Interviewer: The target is the C-type lectin domain of rat mannose-binding protein C, and the binder is an antibody Fv.

Target: NVGKKYFMSSVRRMPLNRAKALCSELQGTVATPRNAEENRAIQNVAKDVAFLGITDQRTENVFEDLTGNRVRYTNWNEGEPNNVGSGENCVVLLTNGKWNDVPCSDSFLVVCE

Starting design: VH: DVQLQESGPSLVKPSQTLSLTCSVTGDSITREIWSWIRKFPGNRLEYMGYVFPSGNTLYNPSLKSRISITRDTSKNQYYLDLNSVTTEDTATYYCANLDYEYWGQGTLVTVSA VL: DIVLTQSPATLSVTPGNSVSLSCRASQSVSEFLHWYQQKSHESPRLLIKYASELESGIPSRFSGSGSGTDFTLSINSVETEDFGMYFCQQVLTLKITFGGGTKLEIK

Here is the predicted structure of the unmutated complex.
């Protein structure tokens, strides 16, 4: 928990669209860290590589949360985002807390807030 | 080709620790999420817990004070320890990956005086 | 806990006929329901994920439908290899749960 936010991890890997549905059914959204404290809290809850609620699906290289607002806080891993292979429009939190861009169709754990 | 094999005692006395080994071939245990599941007499299935590539674990809350899942990456094995067993722990125990695509054949463990 | 109630407990069918197996959840699990088959002396095998997605390698005579609380596994033209136990599983919550199973047996 950070401030008034609660984070919950899934136990199954799934593509982003399934991840959004899961968090919505649990009356939340896919977690988006807004600062380093929230990033660490999500890292502590995640059991492995997990989606963040951040994409550049609308405008390439403009990363937004799932409500369409541009994110200000970032924590990219070295050399990321690399956009290699095109279609890497989603963002995951690595086990070390750094971010990678990945295809939204790949399956990862989900953290809801 | 991924194969899982459970091994361990078929009979355990009440109050003792049930200890099982899952030997994995065809993949490294550090690349997937591995689990223990049990099936009680009467066909009721219950997940017990998971070990993630990071080494982190997630346990069924009903078992968390009694369960430990560990691994030995050099032997490509992961383990179940269930403390303080009772006759209600009599079940067939399976090791499986998170998506349950690969299951071991199961081992029946009877808890009896 | 989310309780999954499967019905019927036992379903007898002549090979070649079609059947439907029911799974009802005590609260909505949206699409987060999977189906497994377990034949005698075998480990469970995943058939359907997310209510309706057929797992790779599973015959097309199997299908799943439903969302929310009511789910159905259908087998079109049952074959002799299909007899065994069928389980539903919800994966919405951290404490995943299974249904009690339906035994499909030869009539």

Where is the site?

Designer: It spans a helix, from Arg18 to Leu26, and loops carrying Val11, Arg12, Arg13, Lys47, Asp48 and Leu109. Every structure and outcome here is a computed prediction, not a laboratory measurement. Target residues have no prefix, while H: and L: mark the binder's heavy and light chains, each numbered sequentially. Each round compares one swap with the incumbent, the best design so far.

Interviewer: Is alanine in place of H:Asp99 expected to keep, gain or lose binding?

Designer: Likely to lose a great deal. In CDR-H3, the aspartate forms a salt bridge with Arg12. Alanine cannot pair with that charge, which may be why the variant has no reliable placement on the target.

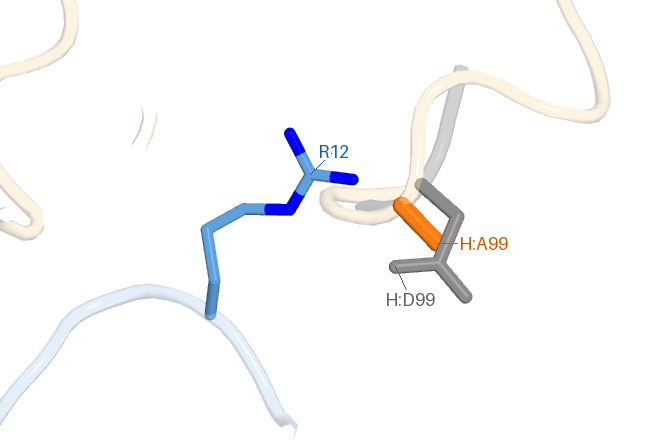
Alanine in place of H:Asp99, overlaid on the earlier pose near Arg12, with the old side chain gray, the new orange and target residues blue. Dashes in these pictures mark polar contacts in a single prediction; the text counts only contacts that most of the models share.

Interviewer: With valine in place of H:Leu98, is binding more or less avid?

Designer: Apparently neither; predicted binding is about unchanged. This CDR-H3 position still rests against Val11 and adds a backbone hydrogen bond to Arg12. Contacts come and go elsewhere, with no clear net benefit, so leucine stays.

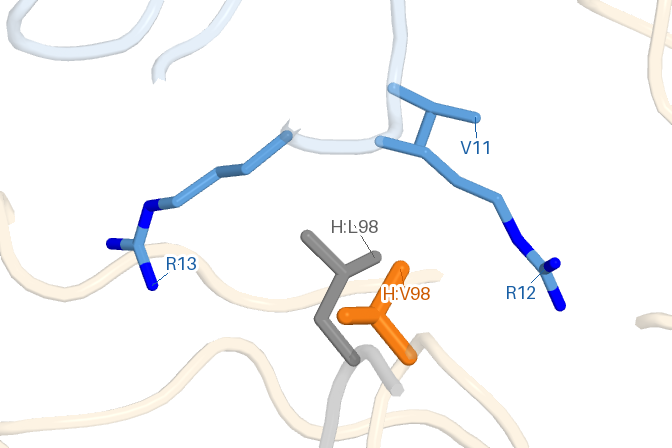
Valine in place of H:Leu98, beside Val11, Arg12 and Arg13.

Interviewer: True or false: glutamate in place of L:Ile96 weakens binding.

Designer: False; it is predicted to bind more tightly, and becomes the incumbent. This CDR-L3 position trades nonpolar contact with Val11 for a salt bridge to Arg12. Pairing with the arginine seems worth more than the lost packing.

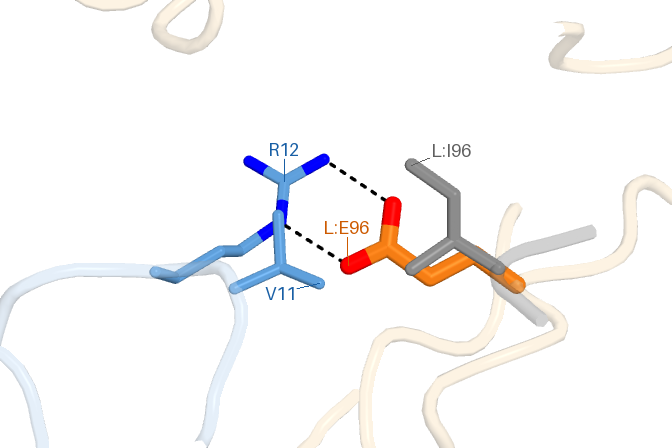
Glutamate in place of L:Ile96, beside Val11 and Arg12.

Interviewer: Does valine in place of L:Phe32 hurt binding?

Designer: Yes, badly, in the prediction. The CDR-L1 ring lies against Arg18, Ala21 and Leu22 on the helix. With valine, no dependable binding arrangement emerges. It is still hydrophobic, but probably too small to cover that surface.

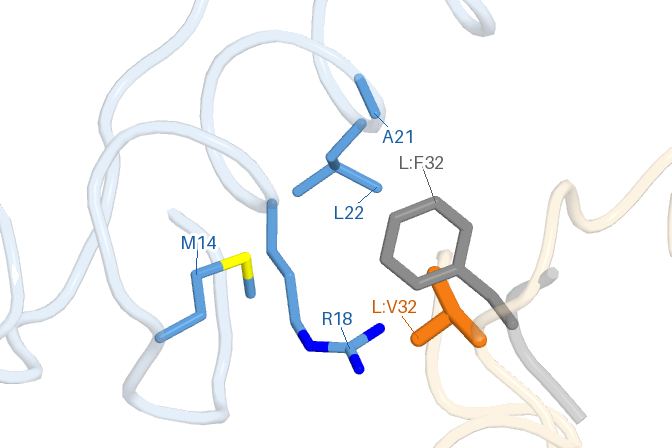
Valine in place of L:Phe32, with Met14, Arg18, Ala21 and Leu22.

Interviewer: Where does glycine in place of H:Phe52 stand against the incumbent?

Designer: Behind it in predicted binding. This CDR-H2 ring spans Val11, Lys47 and Leu109, whereas glycine holds no lasting contact. H:Ser54 and H:Asn56 also lose hydrogen bonds to Asp48 and Lys47, suggesting that the ring helps seat its loop.

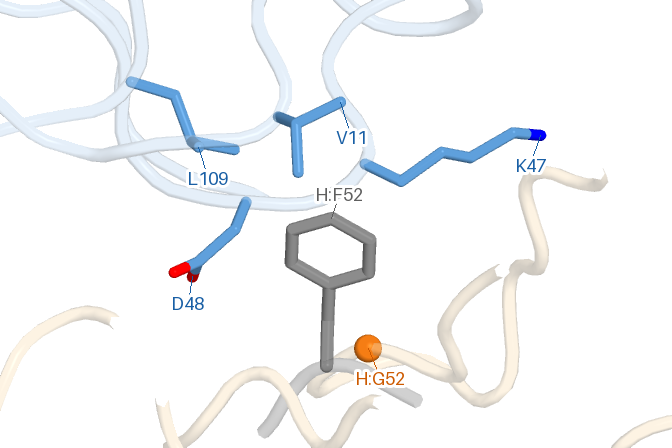
Glycine in place of H:Phe52, with Val11, Lys47, Asp48 and Leu109.

Interviewer: Should glutamate in place of L:Ser30 keep, gain or lose binding?

Designer: It is expected to lose heavily. The small CDR-L1 serine sits against Glu25. The variant cannot be placed with confidence, plausibly because a longer, negative side chain crowds and repels that target glutamate.

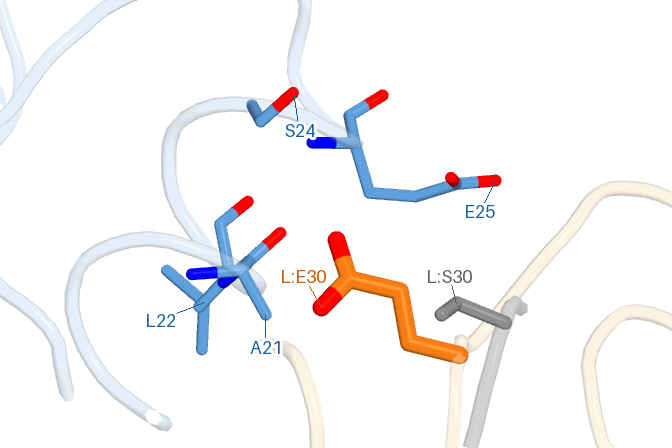
Glutamate in place of L:Ser30, overlaid on the earlier pose near Ala21, Leu22 and Glu25.

Interviewer: Does valine in place of H:Thr57 make binding more or less avid?

Designer: Neither, as modelled. Both side chains only graze Lys47 from CDR-H2, so exchanging a hydroxyl for a methyl seems to matter little. Threonine stays.

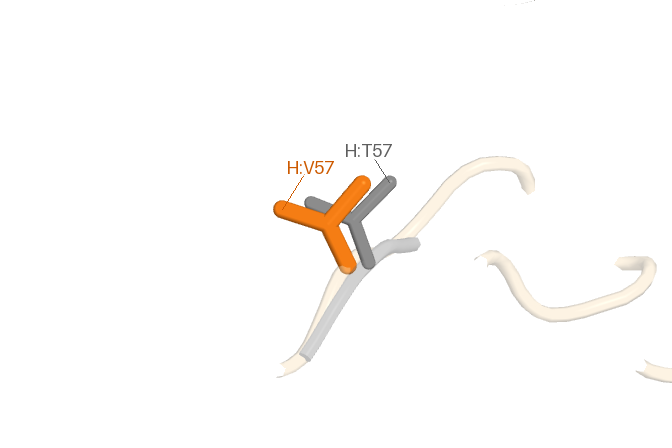
Valine in place of H:Thr57, with no target residue close enough to draw.

Interviewer: True or false: tyrosine in place of L:Glu53 loosens binding.

Designer: True, computed binding is weaker. The CDR-L2 glutamate makes a salt bridge with Arg18. Tyrosine still leans on the arginine, but neutral packing apparently cannot replace the charge pairing.

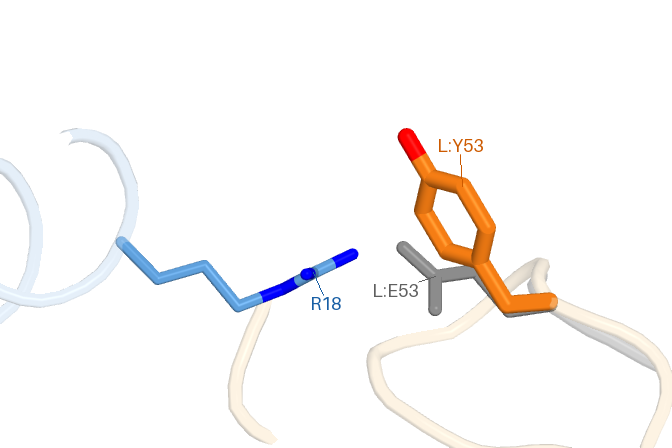
Tyrosine in place of L:Glu53, beside Arg18.

Interviewer: Does threonine in place of L:Glu96 hurt?

Designer: Yes, it hurts predicted binding. The Arg12 salt bridge disappears, and the short, neutral threonine finds no consistent partner. This supports the idea that the earlier gain comes from adding glutamate, rather than just removing isoleucine.

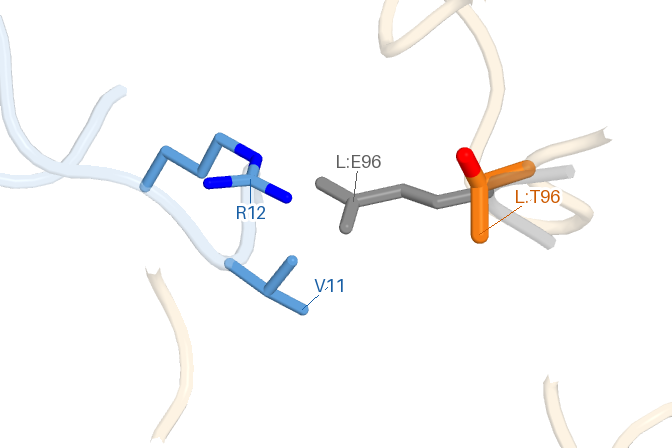
Threonine in place of L:Glu96, with Val11 and Arg12.

Interviewer: Where does valine in place of H:Tyr50 stand?

Designer: Ahead in predicted binding, so it joins L:Glu96 in the incumbent. Both residues touch Val11 from CDR-H2, but now H:Ser54 gains packing and a hydrogen bond with Asp48. The smaller side chain may let the loop settle more favorably.

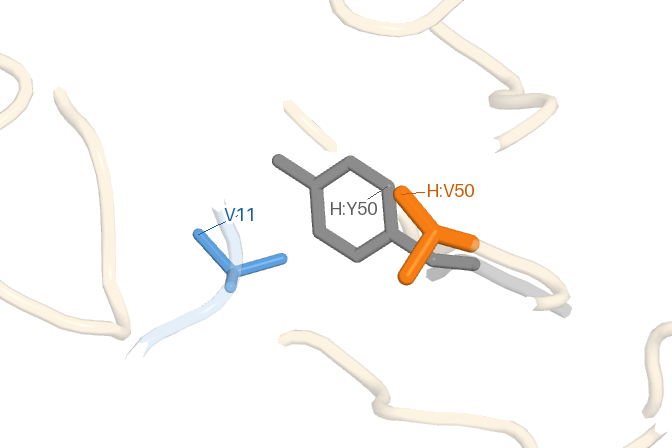
Valine in place of H:Tyr50, beside Val11.

Interviewer: Is tryptophan in place of L:Tyr50 expected to keep, gain or lose binding?

Designer: Likely to keep it. Either CDR-L2 ring lies against Arg18. Tryptophan also reaches Met14, but the extra contact brings no evident advantage, and tyrosine remains.

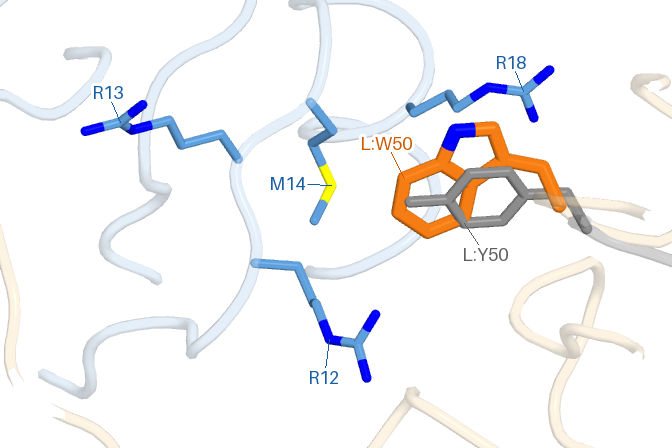
Tryptophan in place of L:Tyr50, with Arg12, Arg13, Met14 and Arg18.

Interviewer: With phenylalanine in place of L:Leu92, is binding more or less avid?

Designer: Less avid, the prediction suggests. The CDR-L3 leucine meets Glu25 and Leu26; phenylalanine keeps both and adds Leu22. Other contacts appear too, while L:Phe32 shifts from Arg18 to Met14. The larger ring may disturb its neighbors, but the contacts don't clearly explain the loss.

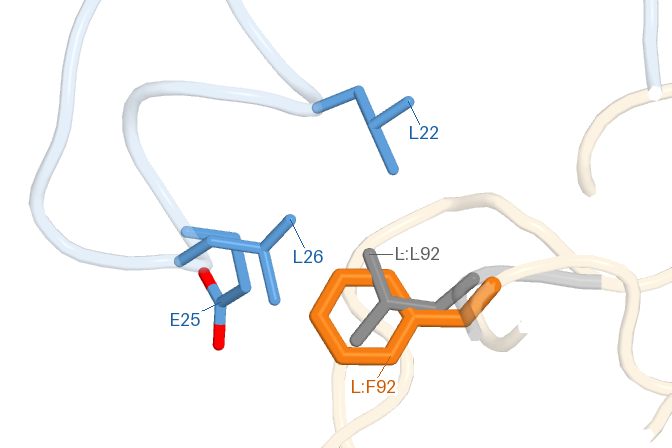
Phenylalanine in place of L:Leu92, beside Leu22, Glu25 and Leu26.

Interviewer: True or false: glutamate in place of H:Leu98 weakens binding.

Designer: False; modelled binding is roughly equal. Leucine's packing with Val11 and Arg12, and its backbone hydrogen bond to Arg12, give way to a salt bridge with Arg13. The trade appears even, and the incumbent holds.

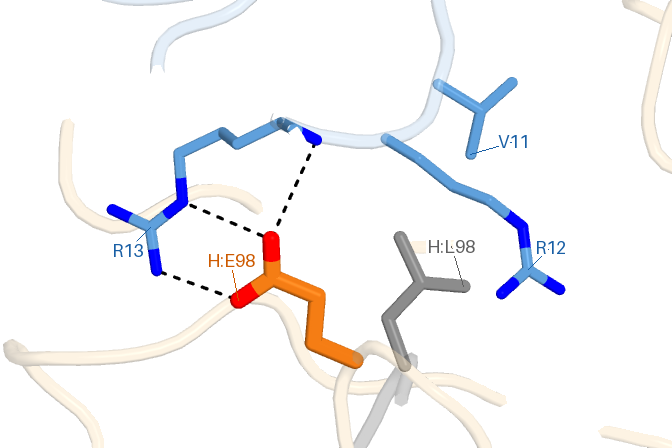
Glutamate in place of H:Leu98, beside Val11, Arg12 and Arg13.

Interviewer: Does aspartate in place of L:Phe32 hurt?

Designer: Yes, the predicted loss is large. The ring's fit against Arg18, Ala21 and Leu22 gives way to an uncertain pose. An acid might seem suited to Arg18, but like valine, aspartate lacks the broad nonpolar face this patch appears to need.

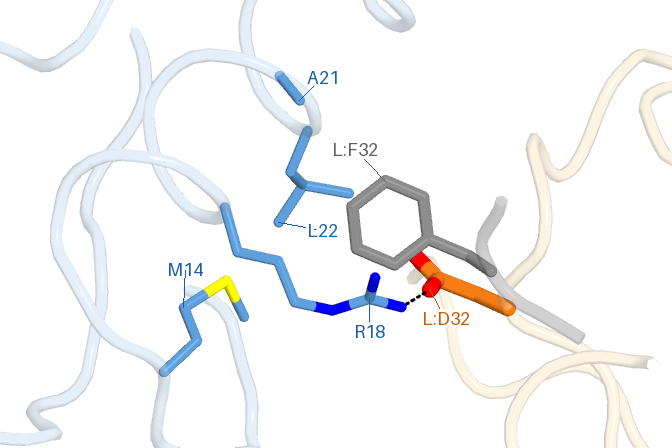
Aspartate in place of L:Phe32, with Met14, Arg18, Ala21 and Leu22.

Interviewer: Where does arginine in place of L:Glu96 stand?

Designer: Far behind the incumbent, as computed. The swap turns Arg12's salt-bridge partner into a like charge, and no trustworthy pose results. Repulsion would explain why the penalty is steeper than in the threonine round.

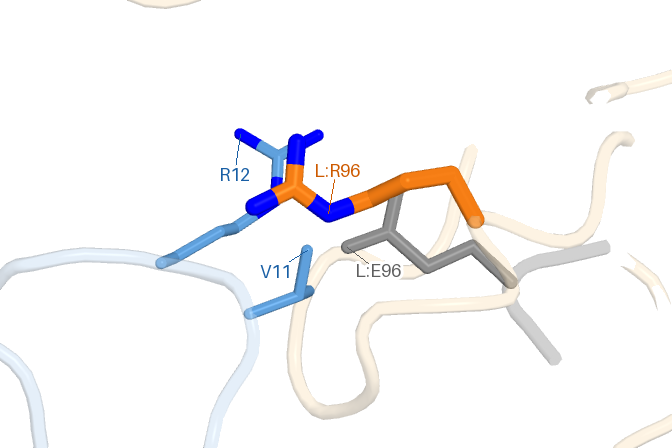
Arginine in place of L:Glu96, overlaid on the earlier pose near Val11 and Arg12.

Interviewer: Should aspartate in place of H:Phe52 keep, gain or lose binding?

Designer: A large loss is expected. The ring covers Val11, Lys47, Asp48 and Leu109, while aspartate merely brushes Lys47. Neighboring packing is disrupted, and a regained salt bridge from H:Asp99 to Arg12 doesn't compensate. Beyond removing the ring, as glycine does, aspartate probably pays for putting charge near nonpolar residues and Asp48.

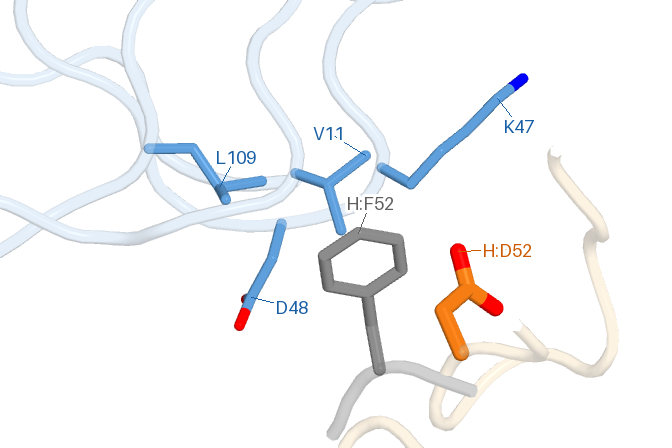
Aspartate in place of H:Phe52, with Val11, Lys47, Asp48 and Leu109.

Interviewer: With glutamine in place of L:Leu94, is binding more or less avid?

Designer: More avid, by the prediction, and the swap is kept. The CDR-L3 leucine touches only Met8. Glutamine retains that contact, reaches Val11 and hydrogen-bonds to the backbone of Ser9. Its amide seems to suit exposed loop backbone, which leucine's side chain cannot bond to.

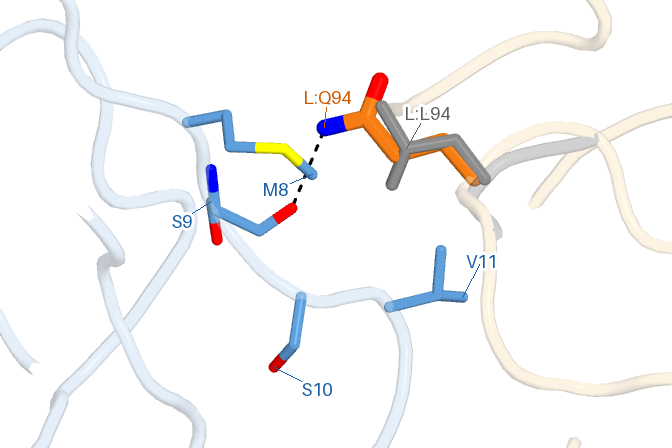
Glutamine in place of L:Leu94, beside Met8, Ser9, Ser10 and Val11.

Interviewer: Which design is best overall?

Designer: The one carrying L:Glu96, H:Val50 and L:Gln94. It is predicted to bind far better than the start, with a confidently modelled interface.

Final design: VH: DVQLQESGPSLVKPSQTLSLTCSVTGDSITREIWSWIRKFPGNRLEYMGVVFPSGNTLYNPSLKSRISITRDTSKNQYYLDLNSVTTEDTATYYCANLDYEYWGQGTLVTVSA VL: DIVLTQSPATLSVTPGNSVSLSCRASQSVSEFLHWYQQKSHESPRLLIKYASELESGIPSRFSGSGSGTDFTLSINSVETEDFGMYFCQQVLTQKETFGGGTKLEIK

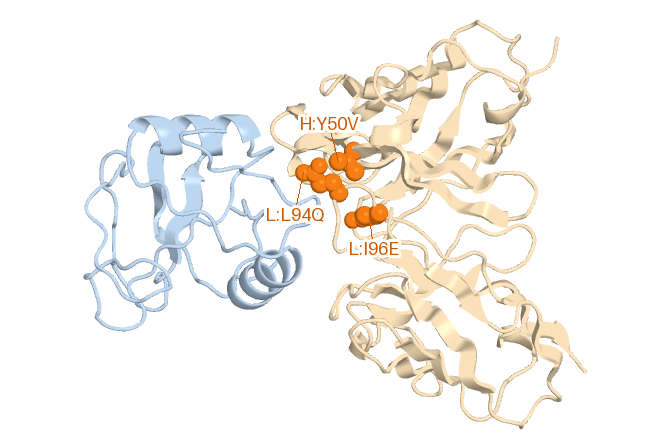
The final complex, with the target pale blue, the binder pale orange and side chains that differ from the start as orange spheres.

Interviewer: What does this target want from a binder?

Designer: The predictions favor acids facing its arginines, L:Glu96 at Arg12 and L:Glu53 at Arg18. H:Asp99 also matters in the starting design, though its salt bridge is absent from the final one. They favor aromatic rings at L:Phe32, against the helix, and H:Phe52, across Val11, Lys47 and Leu109. They also reward compact H:Val50 beside Val11 and the amide of L:Gln94 at the Ser9 backbone.

They disfavor replacing either phenylalanine with something small or acidic, setting like charges against Arg12 or Glu25, and enlarging L:Leu92 to phenylalanine. H:Thr57, H:Leu98 and L:Tyr50 tolerate the swaps tried. Extra contacts alone don't ensure better predicted binding; matching charge and shape appears to count for more.